# Substitutions in a minibinder against a putative pterin-4-alpha-carbinolamine dehydratase

The target is a bacterial putative pterin-4-alpha-carbinolamine dehydratase.

Target sequence: MAGHKLSEAELQEALSSLPGWQIKEGKLYKEYKFNSFPTALGWMVTVGVHAETMGHHPEWLNVYNTVRVNLVTHDIDNAISNLDVELAKKMEELAAQNWK

Starting binder sequence: GISKEELLELAEEIIDRLREIVEDPSLGVPVKMKRAIRGLIREAESTRRRLEEAPELDEEARDLIYAYGYAAANIGADVFGPEDRERFLERLNQ

Co-folded model of the target and the binder:
């Protein structure tokens, strides 16, 4: 599944529907906080199943209950793509189901 | 806290739920998603064996089992509905 680089307008529209996400150092960024370490891991594992299904994976760092997410598409010269936005939306959907 | 025996039973329950999702063709789970879930099942089975072989409660294995439980609950919500998710999560929080 190939990603398409988003225009500035498309990216701003996507951000309007992604609460708490921002552009940081050229990547789509959010920090999530969960109630516990197992909860954060459970969320990451669930996201991982969906990421593998779509063939697009995040750059992320987990420290205890915190997950810092960076989304970017290397195949299009490290730009933000429709796949990055799609994965971010799935992350939001799953976080709303998990305890924070 | 949860005992080792209780945690092993929970691990088996989580694995059985994930297998049910993968193995029932009537649930309509996409093939690529089934493949990803089978990967998760293998990791959960490895973690259960680690927990079973440890002489005392292995805290890392415990945390992983809970993580797999939350993942199974959330994956299951897409398949079985949100009420099933809540019932399953109640067991994890005991």
């Amino acid at each position: 599944m190939a990603g398409h680089k988003l225009s500035e307008a498309e990216l701003q529209e996507a951000l309007s529907s992604l609460p708490g996400w921002q552009i940081k150092e050229g990547k789509l960024y959010k920090e999530y906080k969960f109630n516990s370490f197992p909860t954060a891991l459970g969320w990451m594992v669930t996201v991982g199943v969906h990421a593998e299904t779509m063939g697009h994976h995040p750059e992320w760092l987990n420290v205890y209950n915190t997950v810092r997410v960076n989304l970017v598409t290397h195949d299009i010269d490290n730009a933000i793509s429709n796949l990055d936005v799609e994965l971010a939306k799935k992350m939001e959907e799953l976080a709303a189901q998990n305890w924070k | 806290g949860i005992s080792k025996e209780e945690l092993l039973e929970l691990a088996e329950e989580i694995i059985d739920r994930l297998r049910e999702i993968v193995e029932d063709p009537s649930l309509g789970v996409p093939v690529k998603m089934k493949r990803a879930i089978r990967g998760l099942i293998r990791e959960a089975e490895s973690t259960r064996r680690r927990l079973e072989e440890a002489p005392e409660l292995d805290e890392e294995a415990r945390d992983l089992i809970y993580a797999y439980g939350y993942a199974a609950a959330n994956i299951g919500a897409d398949v079985f509905g949100p009420e099933d998710r809540e019932r399953f999560l109640e067991r994890l929080n005991q």

Every structure and outcome here is a prediction drawn from a modelled interface, not a measurement.

## Round 1: Ala36→Ser

With Ala36→Ser, in the binder's second helix, the modelled interface deteriorates. The alanine rests against target Val49 and Glu52, whereas the serine variant cannot be placed reliably on the target. Serine adds only a hydroxyl, so the likely cost is chemical: a polar group gives up water to sit beside a valine side chain that cannot hydrogen-bond with it. The starting design is kept.

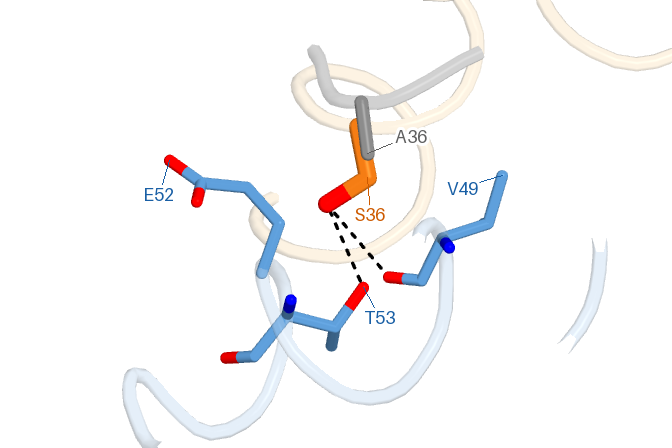
Binder Ala36→Ser near target Val49, Glu52 and Thr53, with the old side chain in gray, the new one in orange and target residues in blue. Throughout, dashed lines are the polar contacts of just the one model drawn; the text follows the consensus of the predictions, so the two can differ.

## Round 2: Arg85→Phe

The modelled interface deteriorates when Arg85→Phe is made in the binder's fourth helix. Arginine lies against target Gln97 and donates a hydrogen bond to its backbone. A phenyl ring cannot supply that bond, which may be why the variant has no dependable binding mode. Arginine stays.

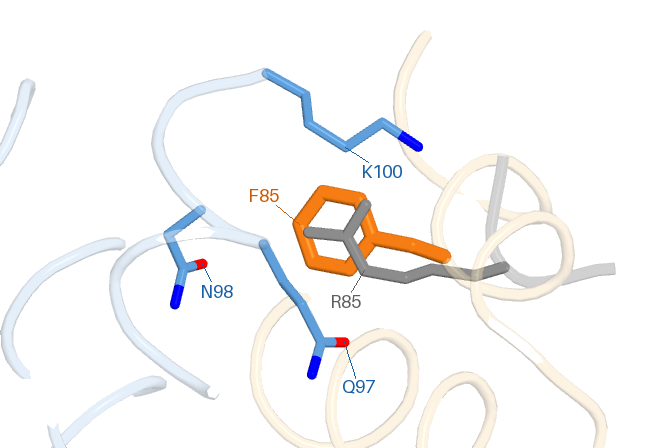
Binder Arg85→Phe with target Gln97, Asn98 and Lys100.

## Round 3: Asp63→Glu

Asp63→Glu lengthens a side chain in the binder's third helix, and the modelled interface deteriorates. Aspartate contacts target Phe37 and Pro38; with glutamate, the arrangement of the complex becomes uncertain. Because the charge is unchanged, the extra methylene is the probable difficulty. The substitution is dropped.

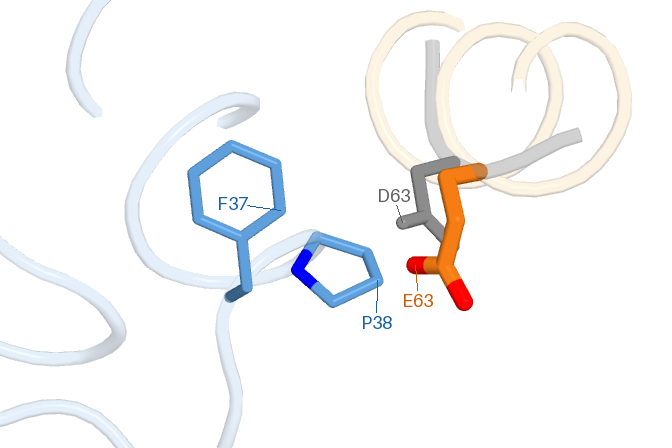
Binder Asp63→Glu beside target Phe37 and Pro38.

## Round 4: Ala67→Leu

One turn further along the same binder helix, Ala67→Leu causes the modelled interface to deteriorate. The alanine methyl meets target Leu41, but no convincing complex emerges with leucine in its place. Although a hydrophobic neighbour should suit leucine, there appears to be too little room, and alanine is retained.

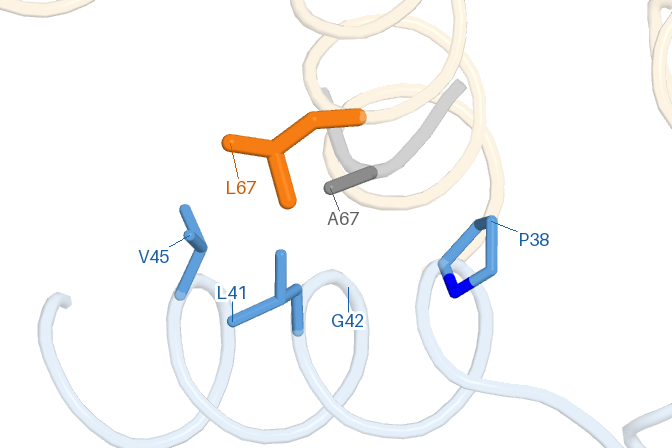
Binder Ala67→Leu among target Pro38, Leu41, Gly42 and Val45.

## Round 5: Asp78→Ala

After Asp78→Ala, in the binder's third helix, the modelled interface deteriorates. The aspartate sits close to target Glu93, so removing its negative charge might be expected to relieve repulsion. Instead, the binder's placement becomes unreliable, a result the known contacts do not explain. Aspartate remains.

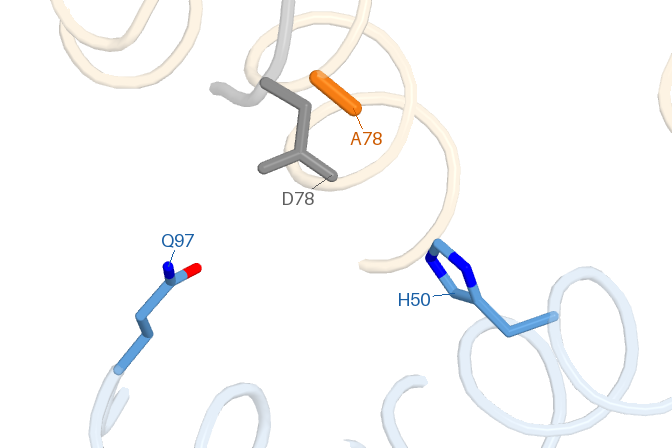
Binder Asp78→Ala with target His50 and Gln97.

## Round 6: Ile37→Phe

Ile37→Phe puts an aromatic ring on the binder's second helix, and the modelled interface deteriorates. Isoleucine only grazes target Val49, and enlarging it leaves no well-defined complex. The rigid ring may crowd either the target or the binder's own helices. It is not carried forward.

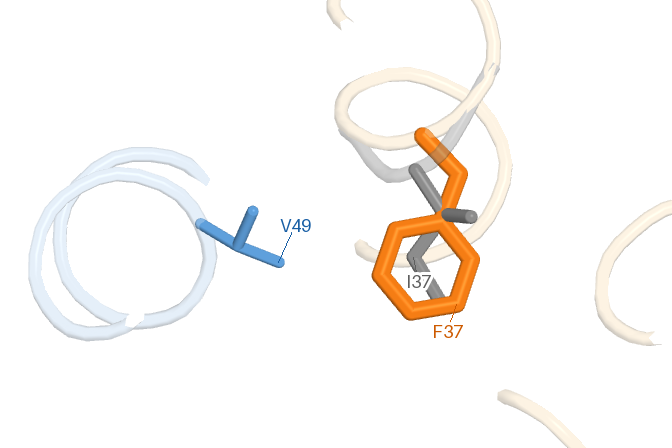
Binder Ile37→Phe next to target Val49.

## Round 7: Asn74→Ala

Asn74→Ala, in the binder's third helix, leaves the modelled interface essentially unchanged. Asparagine makes marginal contact with target Thr46 and Gln97, while alanine settles against target Trp99. The amide seems to contribute little in this design, or no more than a small nonpolar contact can replace. The starting sequence remains the best design so far.

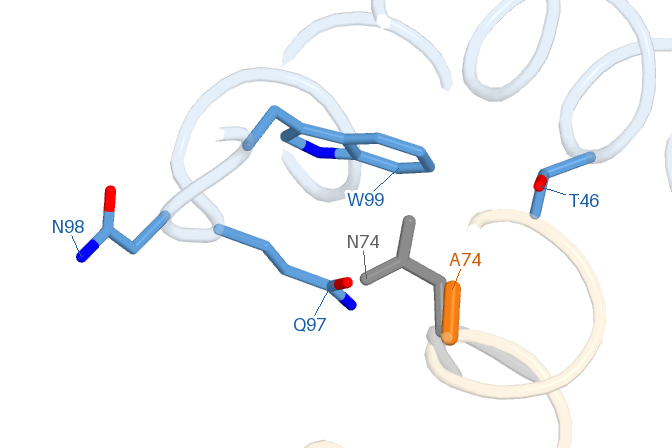
Binder Asn74→Ala with target Thr46, Gln97, Asn98 and Trp99.

## Round 8: Leu40→Ala, Ile75→Met and Asp78→Leu

This round combines Leu40→Ala in the binder's second helix with Ile75→Met and Asp78→Leu in its third, and the modelled interface deteriorates. Beforehand, binder Leu40 covers target Val45, binder Ile75 meets target Val49, and binder Asp78 lies near target Glu93. Afterwards, the binder has no trustworthy position. Disturbing the cover over both valines is a plausible cause, but the three effects cannot be separated. All three substitutions are discarded.

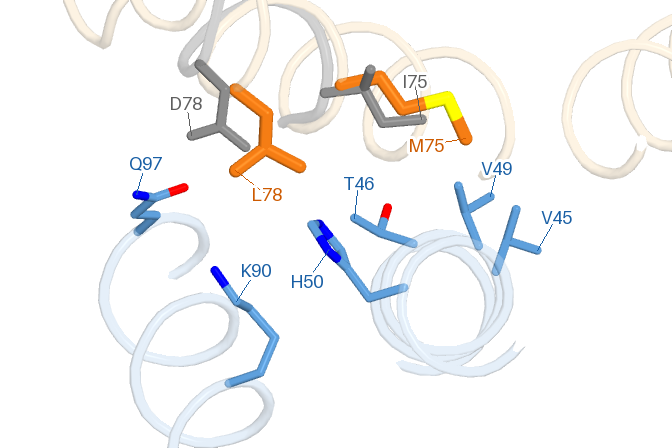
Binder Ile75→Met and Asp78→Leu with target Val45, Thr46, Val49, His50, Lys90 and Gln97.

## Round 9: Tyr70→Met

The modelled interface deteriorates with Tyr70→Met, in the binder's third helix. Tyrosine spans target Pro38, Thr39 and Trp99, linking one of the target's helices to its C-terminal tail. Aromatic rings generally fit well against proline and tryptophan, and flexible methionine probably cannot reproduce that broad, flat surface. The variant's binding mode is unresolved, and tyrosine is kept.

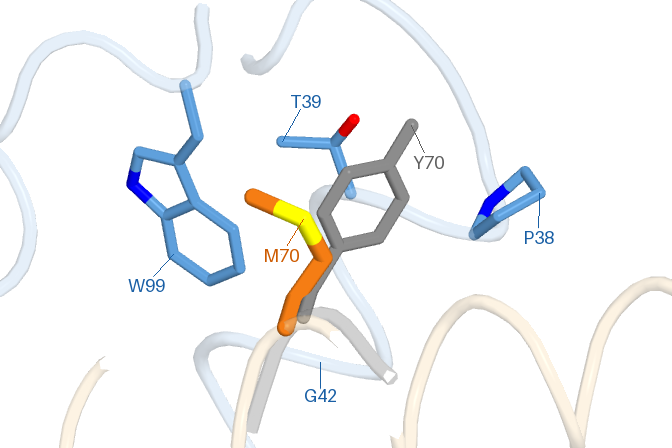
Binder Tyr70→Met near target Pro38, Thr39, Gly42 and Trp99.

## Round 10: Met33→Ser, Ala67→Val and Asn74→Ser

When Met33→Ser in the binder's second helix joins Ala67→Val and Asn74→Ser in its third, the modelled interface deteriorates. Originally, the methionine lies across target Val49 and Thr53, the alanine meets target Leu41, and the asparagine brushes target Thr46 and Gln97. The variant gives no reliable complex and is set aside. Lost methionine packing or crowding by the branched valine could be responsible, though no substitution is isolated.

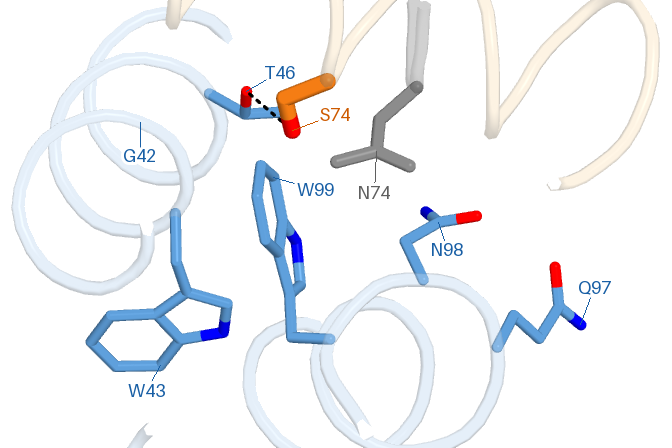
Binder Asn74→Ser with target Gly42, Trp43, Thr46, Gln97, Asn98 and Trp99.

## Round 11: Ala71→Arg

Ala71→Arg, midway along the binder's third helix, makes the modelled interface deteriorate. Alanine sits against target Val45 and Thr46, in the middle of the contact surface. Arginine would presumably force both bulk and an unpaired charge between the helices, consistent with the variant's uncertain placement. Alanine stays.

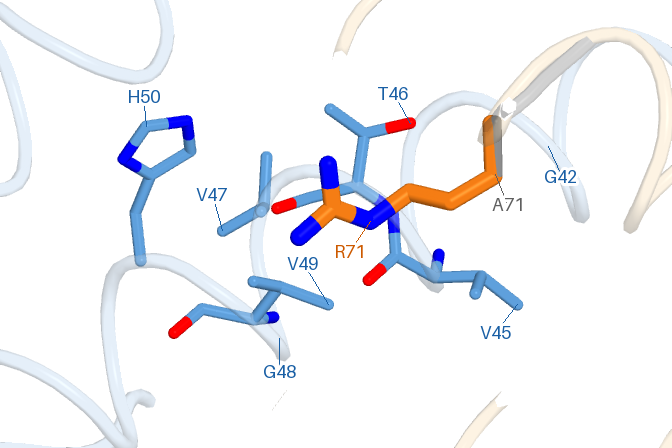
Binder Ala71→Arg, superimposed on the earlier design's pose, with target Gly42, Val45, Thr46, Val49 and His50.

## Round 12: Ala71→Gln

With Ala71→Gln at the same binder position, the modelled interface again deteriorates. The alanine's fit against target Val45 and Thr46 gives way to a poorly defined complex. Glutamine is neutral, so charge alone cannot account for both results here, and limited space is the simpler inference. The best design so far is unchanged.

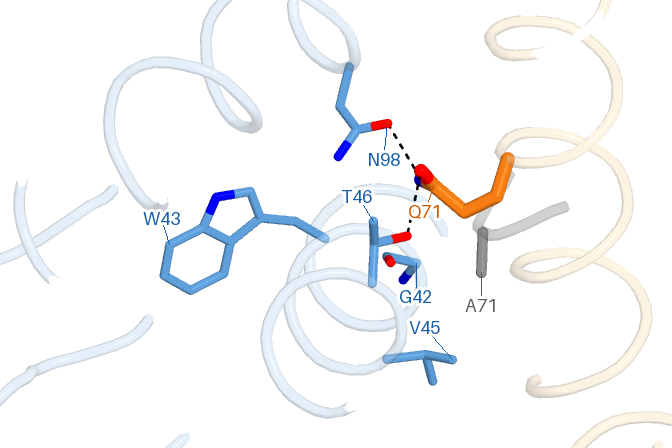
Binder Ala71→Gln among target Gly42, Trp43, Val45, Thr46 and Asn98.

## Round 13: Asp63→Gln

Asp63→Gln places a neutral amide in the binder's third helix, and the modelled interface deteriorates. Aspartate's contacts with target Phe37 and Pro38 have no dependable counterpart in the variant. Glutamine and glutamate differ in charge but share an extra methylene, which suggests that this site prefers the shorter side chain. Aspartate is retained.

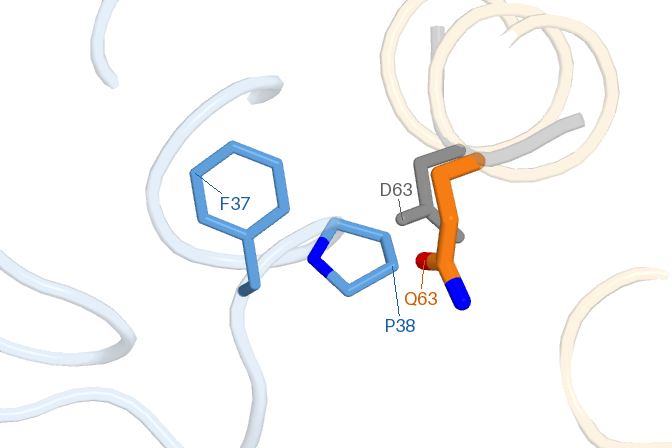
Binder Asp63→Gln beside target Phe37 and Pro38.

## Round 14: Leu64→Glu

The modelled interface holds about level after Leu64→Glu, in the binder's third helix. Leucine just reaches target Leu41, and glutamate makes no consistent contact with the target. Elsewhere, binder Asn74 comes to rest against target Thr46. Position 64 appears peripheral enough to tolerate a charge, but the substitution brings no clear gain and is not adopted.

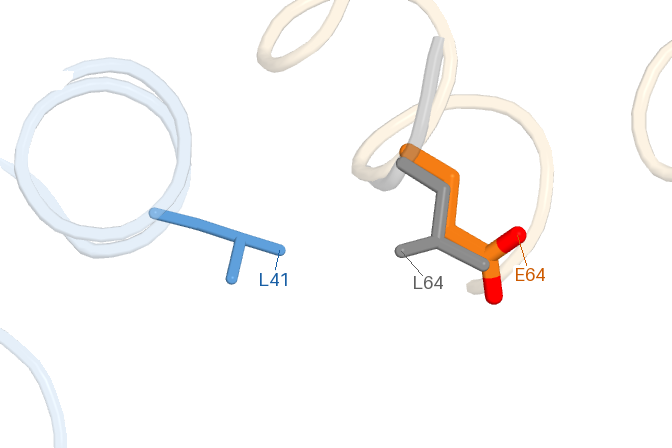
Binder Leu64→Glu near target Leu41.

## Round 15: Asp78→Glu

Asp78→Glu lengthens a side chain in the binder's third helix, and the modelled interface improves. Where aspartate lies near the like charge of target Glu93, glutamate forms a hydrogen bond to target His50 and a salt bridge with target Lys90. Binder Met33 also gains contact with target His50, and binder Asn74 both touches and hydrogen-bonds to target Thr46.

The extra methylene probably brings the carboxylate within reach of complementary partners, whose polar groups neither alanine nor leucine could engage. This variant becomes the best design so far.

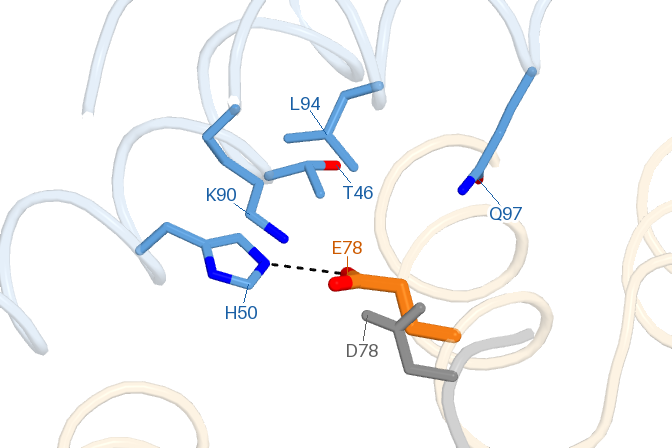
Binder Asp78→Glu with target Thr46, His50, Lys90, Leu94 and Gln97.

## Round 16: Lys32→Arg

Adding Lys32→Arg to the second helix of the Glu78 binder leaves the modelled interface much as it was. Both side chains lie against target Thr53, and arginine adds hydrogen bonds to the backbone of target Glu52 and Thr53. These bonds may be worth little more than the bonds to water they replace. The substitution is not kept in this round.

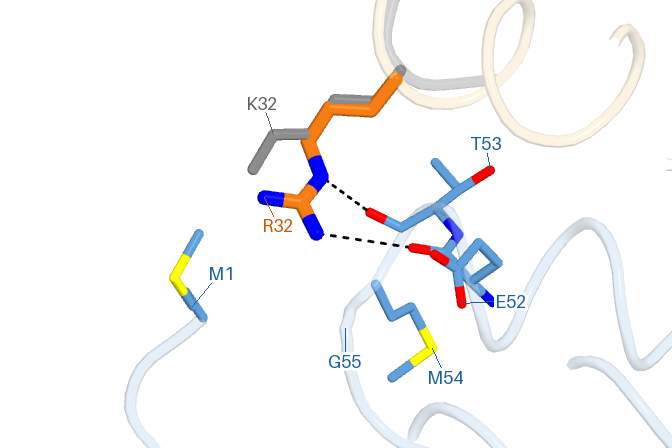
Binder Lys32→Arg with target Met1, Glu52, Thr53, Met54 and Gly55.

## Round 17: Pro30→Ser, Lys32→Arg and Leu64→Lys

With Pro30→Ser in a binder loop, Lys32→Arg in the second helix and Leu64→Lys in the third, the modelled interface improves greatly. Serine lightly touches target Thr53, whereas proline has no persistent target contact. Arginine keeps the contact with target Thr53 and hydrogen-bonds to its backbone. Binder Lys64, like the leucine before it, only skims target Leu41.

Other contacts shift as well. Binder Tyr68, Ala71 and Asn74 gain packing against target Val45, Thr46 and Trp99, respectively. Meanwhile, binder Met33 leaves target His50, binder Tyr66 leaves target Pro38, and binder Asn74 loses its hydrogen bond to target Thr46.

Since Lys32→Arg alone makes little difference, the gain seems to require at least one of the other substitutions. Releasing the proline's backbone constraint might let the helices settle differently, but the contacts do not clearly explain so large an effect. All three join Glu78 in the best design so far.

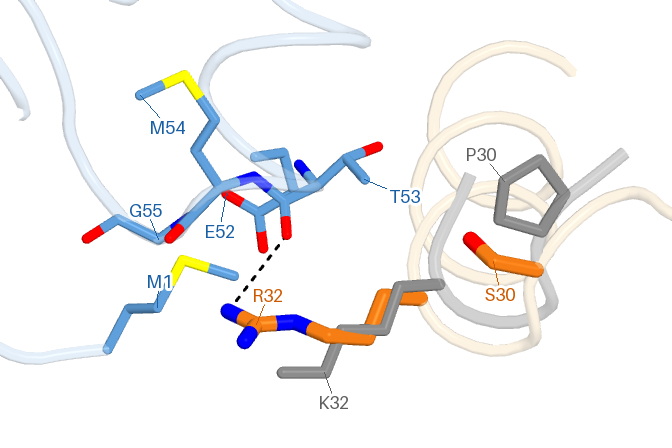
Binder Lys32→Arg and Pro30→Ser with target Met1, Glu52, Thr53, Met54 and Gly55.

## Round 18: Asn74→Leu

After Asn74→Leu, in the binder's third helix, the modelled interface improves. Asparagine leans on target Trp99, while leucine fits against target Thr46 and Gln97. Binder Tyr66 regains target Pro38, and binder Arg85 recovers its packing and backbone hydrogen bond with target Gln97. In exchange, binder Ala71 and Ile75 lose contact with target Thr46 and Val49, respectively.

Alanine here makes little difference in the starting design, so the benefit probably comes from filling space with nonpolar bulk rather than merely removing the amide, although the two backgrounds differ. Leucine is kept.

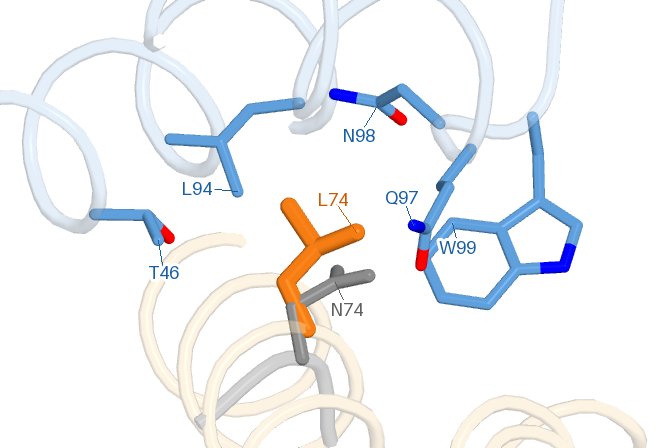
Binder Asn74→Leu with target Thr46, Leu94, Gln97, Asn98 and Trp99.

## The design with Pro30→Ser, Lys32→Arg, Leu64→Lys, Asn74→Leu and Asp78→Glu

The design from round 18 is the best overall. Its modelled interface is greatly improved over the start and is predicted with confidence.

Final binder sequence: GISKEELLELAEEIIDRLREIVEDPSLGVSVRMKRAIRGLIREAESTRRRLEEAPELDEEARDKIYAYGYAAALIGAEVFGPEDRERFLERLNQ

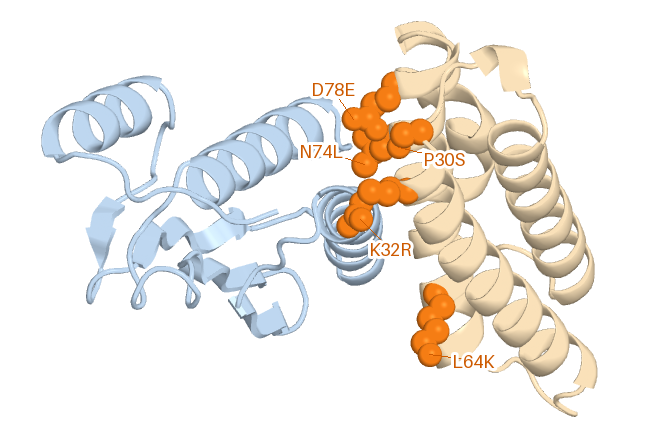
The whole final complex, with the target in pale blue, the binder in pale orange and the side chains that differ from the start as orange spheres.

The predictions favor a binder that covers the target helix bearing Leu41, Val45 and Val49 with a closely fitted, largely nonpolar face. Binder Met33, Leu40 and Tyr68 supply the larger side chains, while alanines at 36, 67 and 71 appear to allow close approach. Leucine is favored at binder position 74, between target Thr46 and Gln97, and tyrosine at 70, across target Pro38, Thr39 and Trp99.

Around this core, they favor polar side chains of suitable reach: short binder Asp63 against target Phe37 and Pro38, longer binder Glu78 for target His50 and Lys90, and binder Arg85 for the backbone of target Gln97. Binder Ser30, Arg32 and Lys64 are supported only as a group.

The predicted changes to avoid in the binder are added bulk at 37, 67 or 71, a hydroxyl at 36, a longer side chain at 63, and loss of the ring at 70, the carboxylate at 78 or the arginine at 85.